# Substitutions in a nanobody directed at a Sphingomonas DUF6894 protein

The target was a DUF6894 domain-containing protein from Sphingomonas.

Target sequence: MPRWYFHLYQAGDLLLDPEGVEIADLAEVRTRAVAWARDIIAADARNGALYLDTRLCVADDRGATVLDIAFADAIAVVPGRDTVA

Starting nanobody, numbered sequentially along the chain: QVQLQESGGGLVQAGGSLRLSCAASGNRIYLAVMGWYRQAPGKERELVASIAYTGSANYADSVKGRFTISRDNAKNTVYLQMNSLKPEDTAVYYCAAVLYVGAGRSYVPESYYQYWGQGTQVTVSS

Computed backbone of the complex, before any changes:
Amino acid sequence: MPRWYFHLYQAGDLLLDPEGVEIADLAEVRTRAVAWARDIIAADARNGALYLDTRLCVADDRGATVLDIAFADAIAVVPGRDTVA
Amino acid sequence: QVQLQESGGGLVQAGGSLRLSCAASGNRIYLAVMGWYRQAPGKERELVASIAYTGSANYADSVKGRFTISRDNAKNTVYLQMNSLKPEDTAVYYCAAVLYVGAGRSYVPESYYQYWGQGTQVTVSS
């Protein structure tokens, strides 16, 4: 099966996925990439922050980027409507 | 830049217990896979336990049922509770980290670990 690498980028800093994951087709790769981005956003939120300028970049085994998912596009941020006191 | 500081090592009699701590700092360290390795004199360094940010843990067969790895993400600290200690557990214990591993795996090969503590001596006397 093809192997895909899910690298994390924030503000020019790179966190490499050193092992990668075997996934049969690109549609499933996208589904998993979105799910992982949301898992990381949840971990960030649990630790008190959102880093929506983060990108999850999926590379093939030649190092070519095949997907680039901005965290801002992986979730919807719905602002609350403040009540004027 | 990650920093790891072990503590809690010492001398203990066989059958006793120790709790090792590894204080970790660094950007998004709560995403890291954290591991405890040990090296006895004249032996190769070996994995003892590792833990993913999800809390998923992996153990060497020689310590299963006796050692427990846990993490406190609010304090960025990983613990190794060592019970029923044997003289064979005598070693320098190292904390190690890899900042990110896709898929949330708790086990990665030793060569993937990017950051290592200085080690803490555990000595188990008969």
């Amino acid at each position: 099966m093809p192997r895909w690498y899910f690298h994390l980028y924030q503000a020019g800093d790179l966190l490499l996925d050193p092992e990668g994951v075997e996934i049969a087709d690109l549609a499933e790769v996208r589904t998993r990439a979105v799910a992982w981005a949301r898992d990381i956003i949840a971990a960030d939120a649990r630790n008190g922050a959102l880093y929506l300028d983060t990108r999850l970049c999926v590379a093939d085994d030649r190092g070519a980027t095949v997907l680039d998912i901005a965290f801002a596009d992986a979730i919807a941020v719905v602002p609350g409507r403040d009540t004027v006191a | 830049q990650v920093q790891l500081q072990e503590s809690g090592g010492g001398l203990v009699q066989a059958g006793g217990s120790l709790r090792l701590s590894c204080a970790a700092s660094g950007n998004r360290i709560y995403l890291a896979v954290m591991g405890w390795y040990r090296q006895a004199p004249g032996k190769e360094r070996e994995l003892v336990a590792s833990i993913a940010y999800t809390g998923s843990a992996n153990y060497a067969d020689s310590v299963k049922g006796r050692f427990t790895i846990s993490r406190d993400n609010a304090k960025n600290t990983v613990y190794l509770q060592m019970n029923s200690l044997k003289p064979e557990d005598t070693a320098v214990y190292y904390c190690a980290a890899v900042l990110y591993v896709g898929a949330g795996r708790s086990y990665v090969p030793e060569s993937y670990y990017q950051y290592w503590g200085q080690g803490t001596q555990v000595t188990v006397s008969s």

All structures and effects reported here were computed, and none was measured.

## Trial 1: Y53F+Y112L

In the starting binder, Y53 of CDR2 rested against the target's helical A43, and Y112 of CDR3 against its loop residues P18 and E19. With Y53F+Y112L, predicted binding improved, and the variant became the best design so far. F53 spread across target W36, D39, I40 and A43, while L112 retained contact with P18. The binder's Y100 also gained a hydrogen bond to target W36. Losing the hydroxyl may have let ring 53 settle onto a largely nonpolar helix face, although neither substitution could be credited alone.

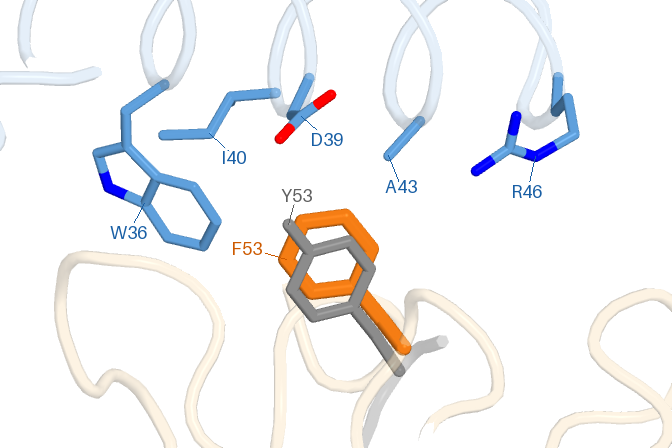
Y53F beside target W36, D39, I40, A43 and R46, with the old side chain gray, the new one orange and target residues blue. In every panel, a dashed line is a polar contact in that particular model; the text follows the consensus of the predictions, so the two can differ.

## Trial 2: Y30K

The binder's Y30, in CDR1, lay against target A43, D44 and N47 and hydrogen-bonded to D44. The Y30K variant was predicted to bind far less tightly than the best design so far and was discarded. It could not be placed reliably on the target. Although lysine could in principle pair with D44, a flexible chain probably could not replace a broad ring lying along the helix.

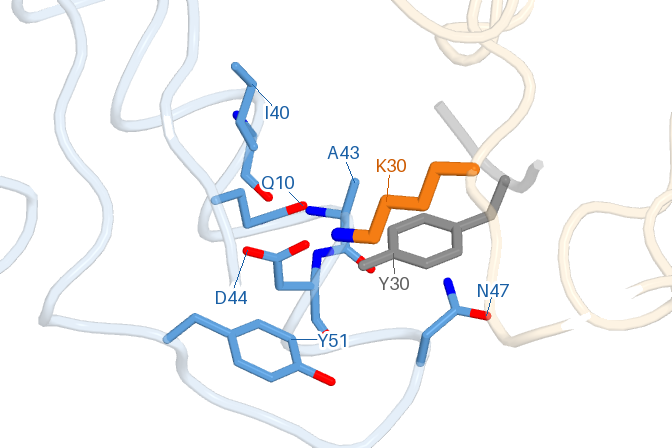
Y30K laid onto the earlier design's pose, with target Q10, I40, A43, D44, N47 and Y51.

## Trial 3: L31I

The neighbouring binder residue, L31, made a hydrophobic contact with target I40. The L31I variant would be expected to bind much more weakly, and it was not kept. No dependable model of the complex emerged. Isoleucine matches leucine in size but branches nearer the backbone, which suggested that shape mattered here as well as hydrophobicity.

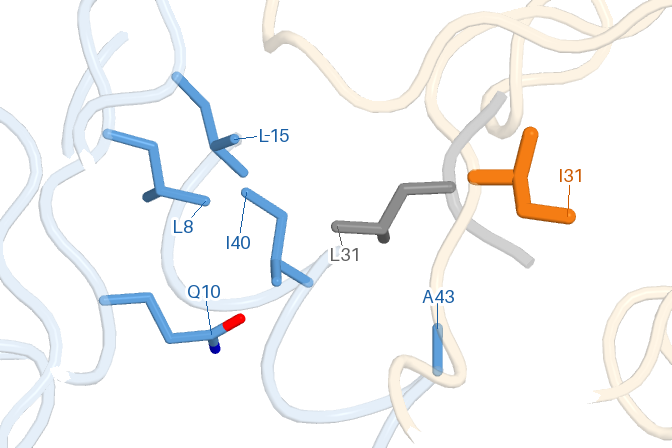
L31I with target L8, Q10, L15, I40 and A43.

## Trial 4: A103S

In the best design so far, A103 of CDR3 touched the target's loop residue V21. The A103S variant was predicted to bind more strongly and was carried forward. S103 formed a hydrogen bond to target E19, and the binder's Y100 gained packing against target F6. Serine plausibly suited this acidic loop by adding a hydrogen-bond donor with little extra bulk.

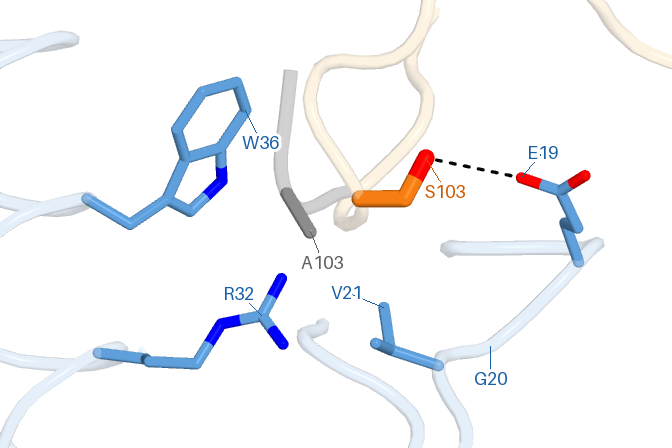
A103S with target E19, G20, V21, R32 and W36.

## Trial 5: Y100L+S103D

The binder's Y100, in CDR3, contacted target F6, L8, L15, D17, W36 and I40, and hydrogen-bonded to W36 and the F6 backbone. Its S103 was bonded to target E19. Carrying Y100L+S103D, the binder formed a far weaker predicted interaction, so both substitutions were dropped. Its position on the target was uncertain. Leucine lacks the reach and hydroxyl of tyrosine, and aspartate might be repelled by E19, so either could have been responsible.

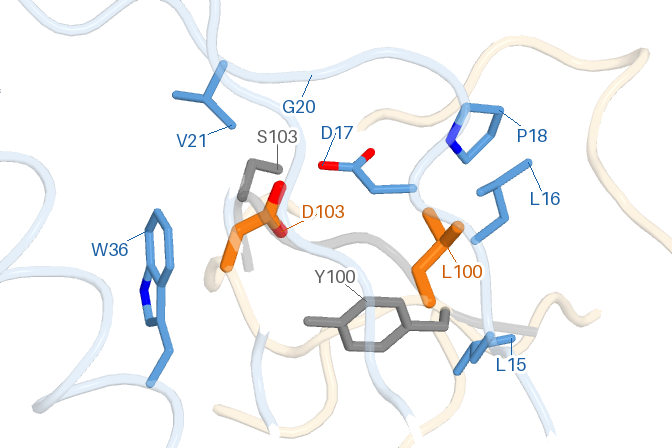
Y100L+S103D with target L15, L16, D17, P18, G20, V21 and W36.

## Trial 6: F53Y+S103A

This trial restored two starting residues, replacing the binder's F53, which covered target W36, D39, I40 and A43, and its S103, which bonded to E19. Predicted binding worsened greatly with F53Y+S103A, and the best design so far stood. Y53 and A103 each contacted only W36. The loss of both helix coverage and the E19 bond was a likely cause, though their shares could not be separated.

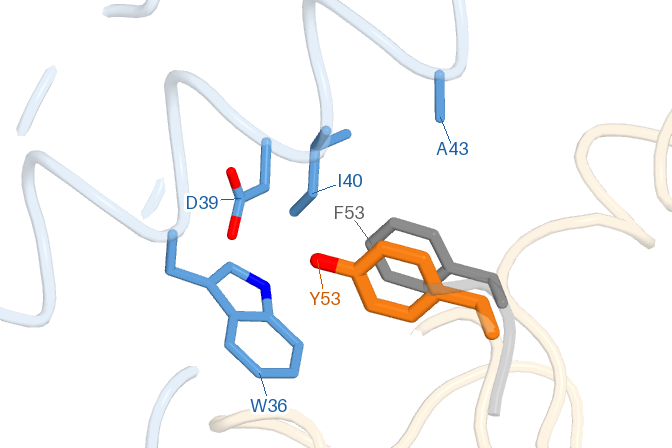
F53Y with target W36, D39, I40 and A43.

## Trial 7: S103K+Y107L

Within CDR3, S103 held its hydrogen bond to target E19, whereas Y107 only grazed that residue. The S103K+Y107L variant was predicted to bind less tightly and was set aside. The binder shifted on the target, leaving K103 in marginal contact with L14 and L107 skimming P18 and E19. Lysine formed no salt bridge with E19 and may have been too long for the site, but a contribution from Y107L could not be excluded.

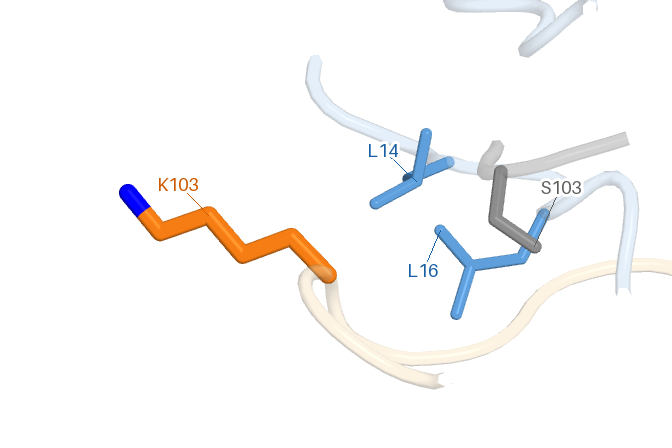
S103K with target L14 and L16, the old binder laid onto the new pose.

## Trial 8: G102V

The binder's G102, also in CDR3, hydrogen-bonded through its backbone to target D17. The G102V variant would be expected to bind more weakly than the best design so far, and glycine was retained. V102 packed against target F6 and W36, but the D17 bond disappeared and the binder's F53 and Y100 both lost contact with W36. The added side chain appeared to gain its contacts at the expense of two well-placed rings.

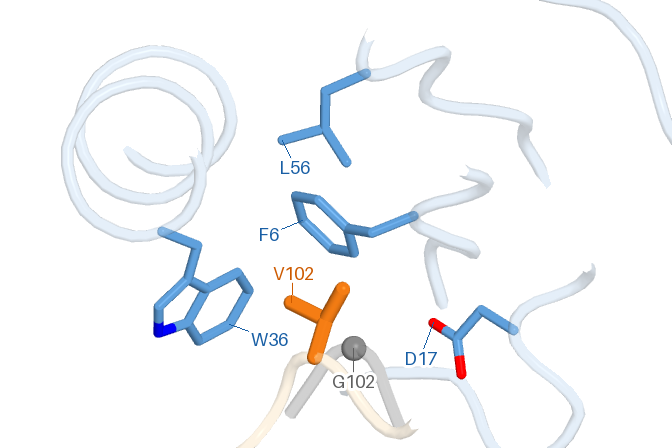
G102V with target F6, D17, W36 and L56.

## Trial 9: R28Q

R28 of the binder's CDR1 formed a salt bridge with target D44, lay against Y51 and hydrogen-bonded to the target's T54. The R28Q variant was modelled as binding far less strongly and was rejected. The prediction gave no trustworthy arrangement of the two proteins. Glutamine can still form hydrogen bonds, so the missing charge or shorter reach was the probable cause.

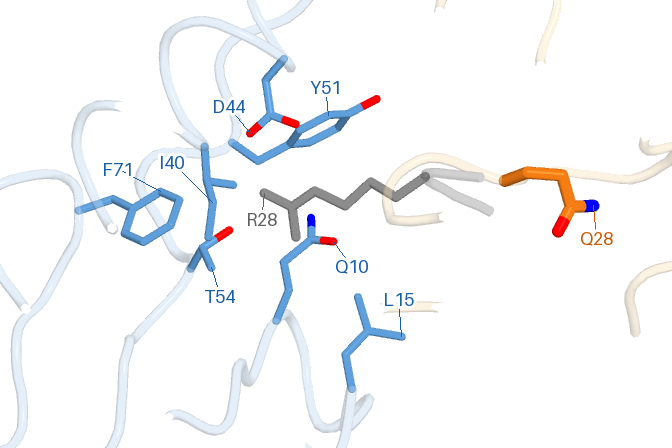
R28Q laid onto the earlier design's pose, with target Q10, L15, I40, D44, Y51, T54 and F71.

## Trial 10: L99F+Y100V

In CDR3, L99 touched the target's strand residue L15, while Y100 bridged the target's strands and helix through packing and hydrogen bonds to F6 and W36. With L99F+Y100V, the computed interaction was much weaker, and neither substitution was kept. The binder found no well-defined placement. As in trial 5, a smaller aliphatic residue had replaced Y100, which pointed to a need for tyrosine, although both trials included a second change.

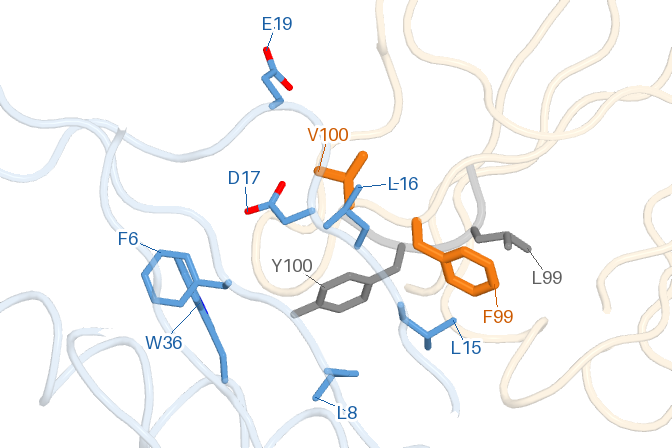
L99F+Y100V with target F6, L8, L15, L16, D17, E19 and W36.

## Trial 11: L112R

The binder's L112, introduced in trial 1, now lay against target P18 and E19. Predicted binding improved with L112R, making this the best design so far. R112 preserved both contacts and added a salt bridge to E19. Arginine probably suited the site because its aliphatic stem could pack against the loop while its charged tip met the carboxylate.

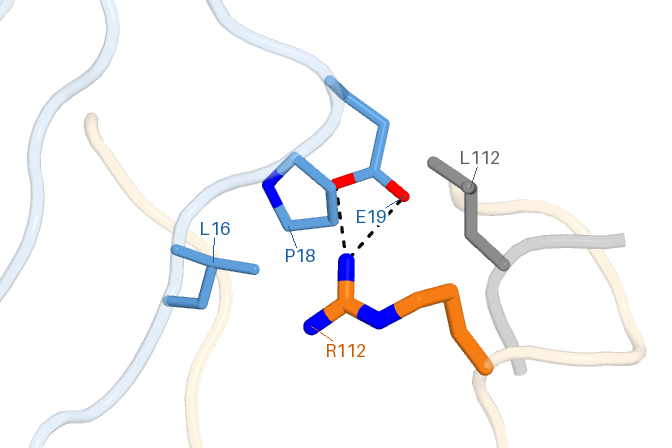
L112R with target L16, P18 and E19.

## Trial 12: Y30F+R112K

The binder's Y30 was hydrogen-bonded to target D44 as it lay along the helix, and R112 was paired with E19. The Y30F+R112K variant was predicted to bind far less tightly and was not pursued. F30 still covered A43, D44 and N47 but lacked the hydrogen bond, and K112 touched only P18. These conservative substitutions thus removed two polar links to acidic residues, either or both of which could have accounted for the decline.

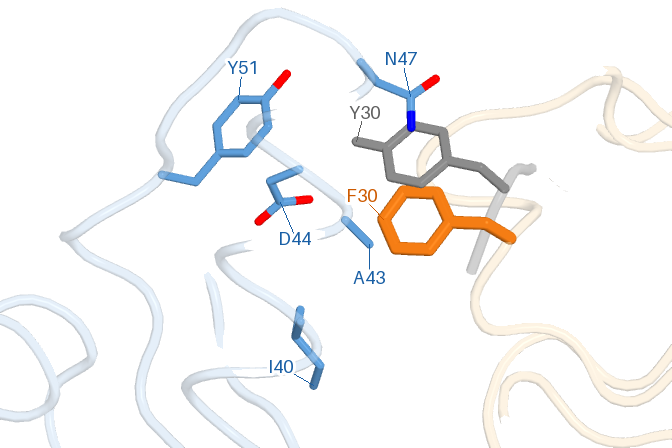
Y30F with target I40, A43, D44, N47 and Y51.

## Trial 13: R105K

R105 of CDR3 formed a salt bridge with target D17, packed against E19 and G20, and hydrogen-bonded to the G20 backbone. The R105K variant would be expected to bind more weakly, so arginine stayed. K105 lost these contacts and sat near the target's similarly charged R3. Positive charge alone seemed insufficient, perhaps because arginine's broad guanidinium group can engage several acceptors at once.

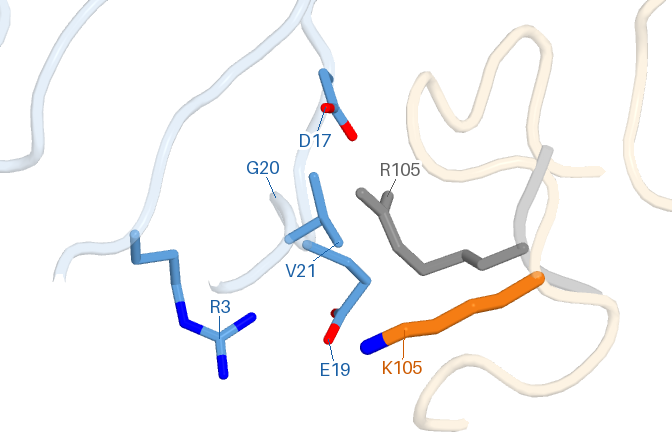
R105K with target R3, D17, E19, G20 and V21.

## Trial 14: N27Y

The binder's N27, in CDR1, had no persistent contact with the target. The N27Y variant was predicted to bind far less strongly than the best design so far and was discarded. The complex could not be modelled with confidence, and the contacts offered no explanation.

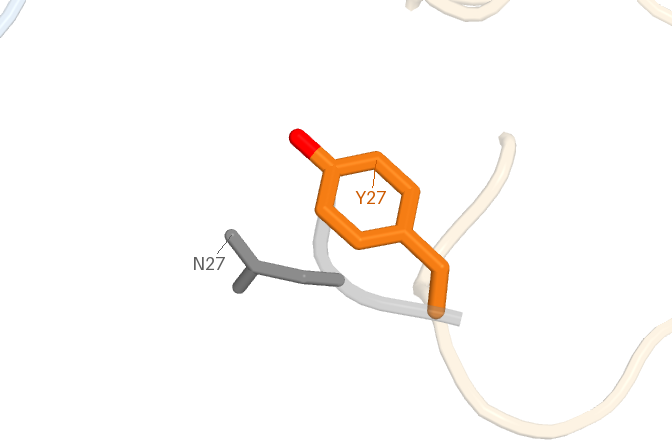
N27Y laid onto the earlier design's pose, with no target residue close enough to be drawn.

## Trial 15: S106A

S106 of CDR3 likewise made no lasting contact with the target. Carrying S106A, the binder formed a weaker predicted interaction, and serine was kept. A106 also stayed clear of the target, but contacts changed elsewhere: among other gains and losses, the binder's F53 left target I40 and its Y100 left L16. Any effect was presumably indirect, perhaps through the conformation of CDR3.

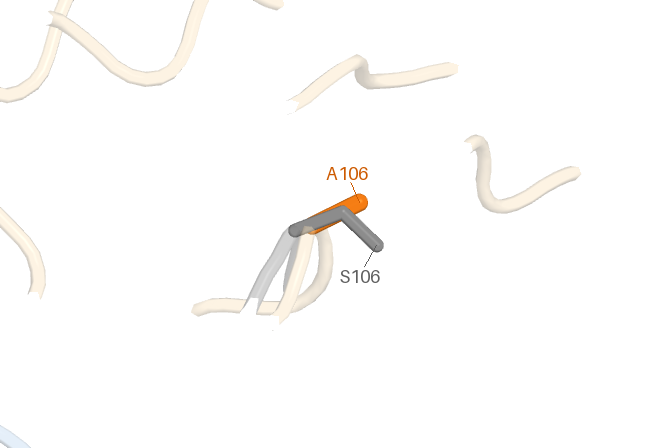
S106A, with no target residue close enough to be drawn.

## Trial 16: N27Y+L99E

In the best design so far, neither N27 of CDR1 nor L99 of CDR3 consistently touched the target. With N27Y+L99E, predicted binding improved, and both substitutions were adopted. Y27 only brushed target A11 and D13, and E99 brushed L15, too little to explain the gain. Since N27Y alone had fared so poorly, L99E evidently made the difference in this background, although it was never tested by itself.

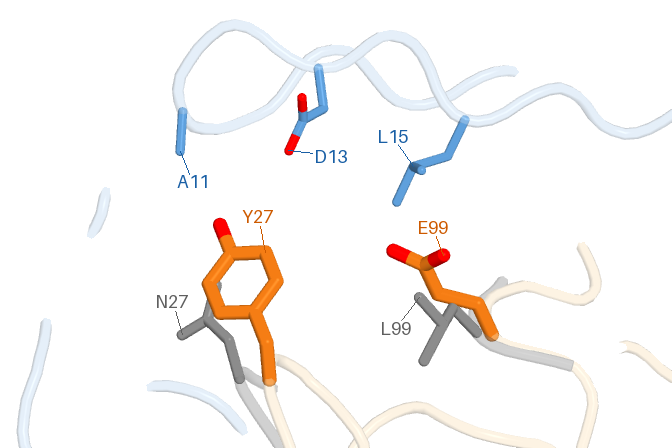
N27Y+L99E with target A11, D13 and L15.

## The final design and what the target favors

The design from trial 16 was the best overall. It differed from the start by N27Y+Y53F+L99E+A103S+Y112R and was predicted to bind far more strongly, with a confidently modelled interface.

Final sequence: QVQLQESGGGLVQAGGSLRLSCAASGYRIYLAVMGWYRQAPGKERELVASIAFTGSANYADSVKGRFTISRDNAKNTVYLQMNSLKPEDTAVYYCAAVEYVGSGRSYVPESRYQYWGQGTQVTVSS

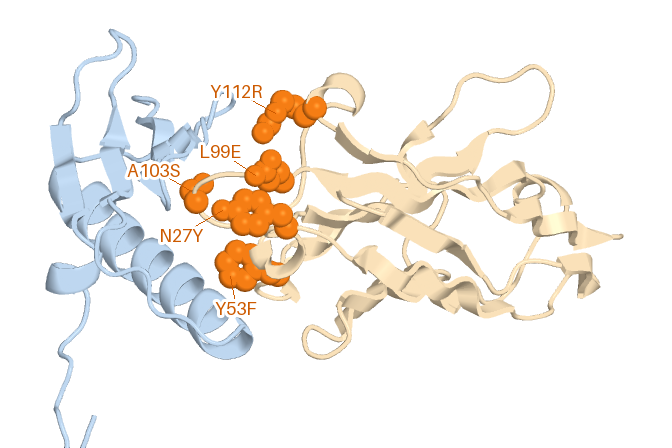
The whole final complex, with the target pale blue, the binder pale orange and side chains that differ from the start shown as orange spheres.

Along the target's helix from W36 to N47, the predictions favored closely fitted rings and a leucine: binder F53 across W36, D39, I40 and A43, L31 on I40, and Y30 with its hydrogen bond to D44. Binder Y100 appeared central, packing against target L8, L15, L16 and W36 and hydrogen-bonding to W36 and the F6 backbone. Nearby, small residues were favored, namely glycine at 102 and serine at 103, the latter finally resting on target F6 and V21.

Arginine was preferred near the target's acidic residues. Binder R112 paired with E19, and R28, initially paired with D44, ended with a salt bridge to D13 and a hydrogen bond to Q10. Arginine also outperformed lysine at 105, although it was not among the final design's main contacts.

The predictions argued against added bulk at binder position 102, removal of the ring at 30 or 100, loss of charge at 28, and assuming that similar side chains such as leucine and isoleucine are interchangeable. Even positions with little target contact called for care: serine was preferred to alanine at 106, and Y27 was favorable only in company with E99.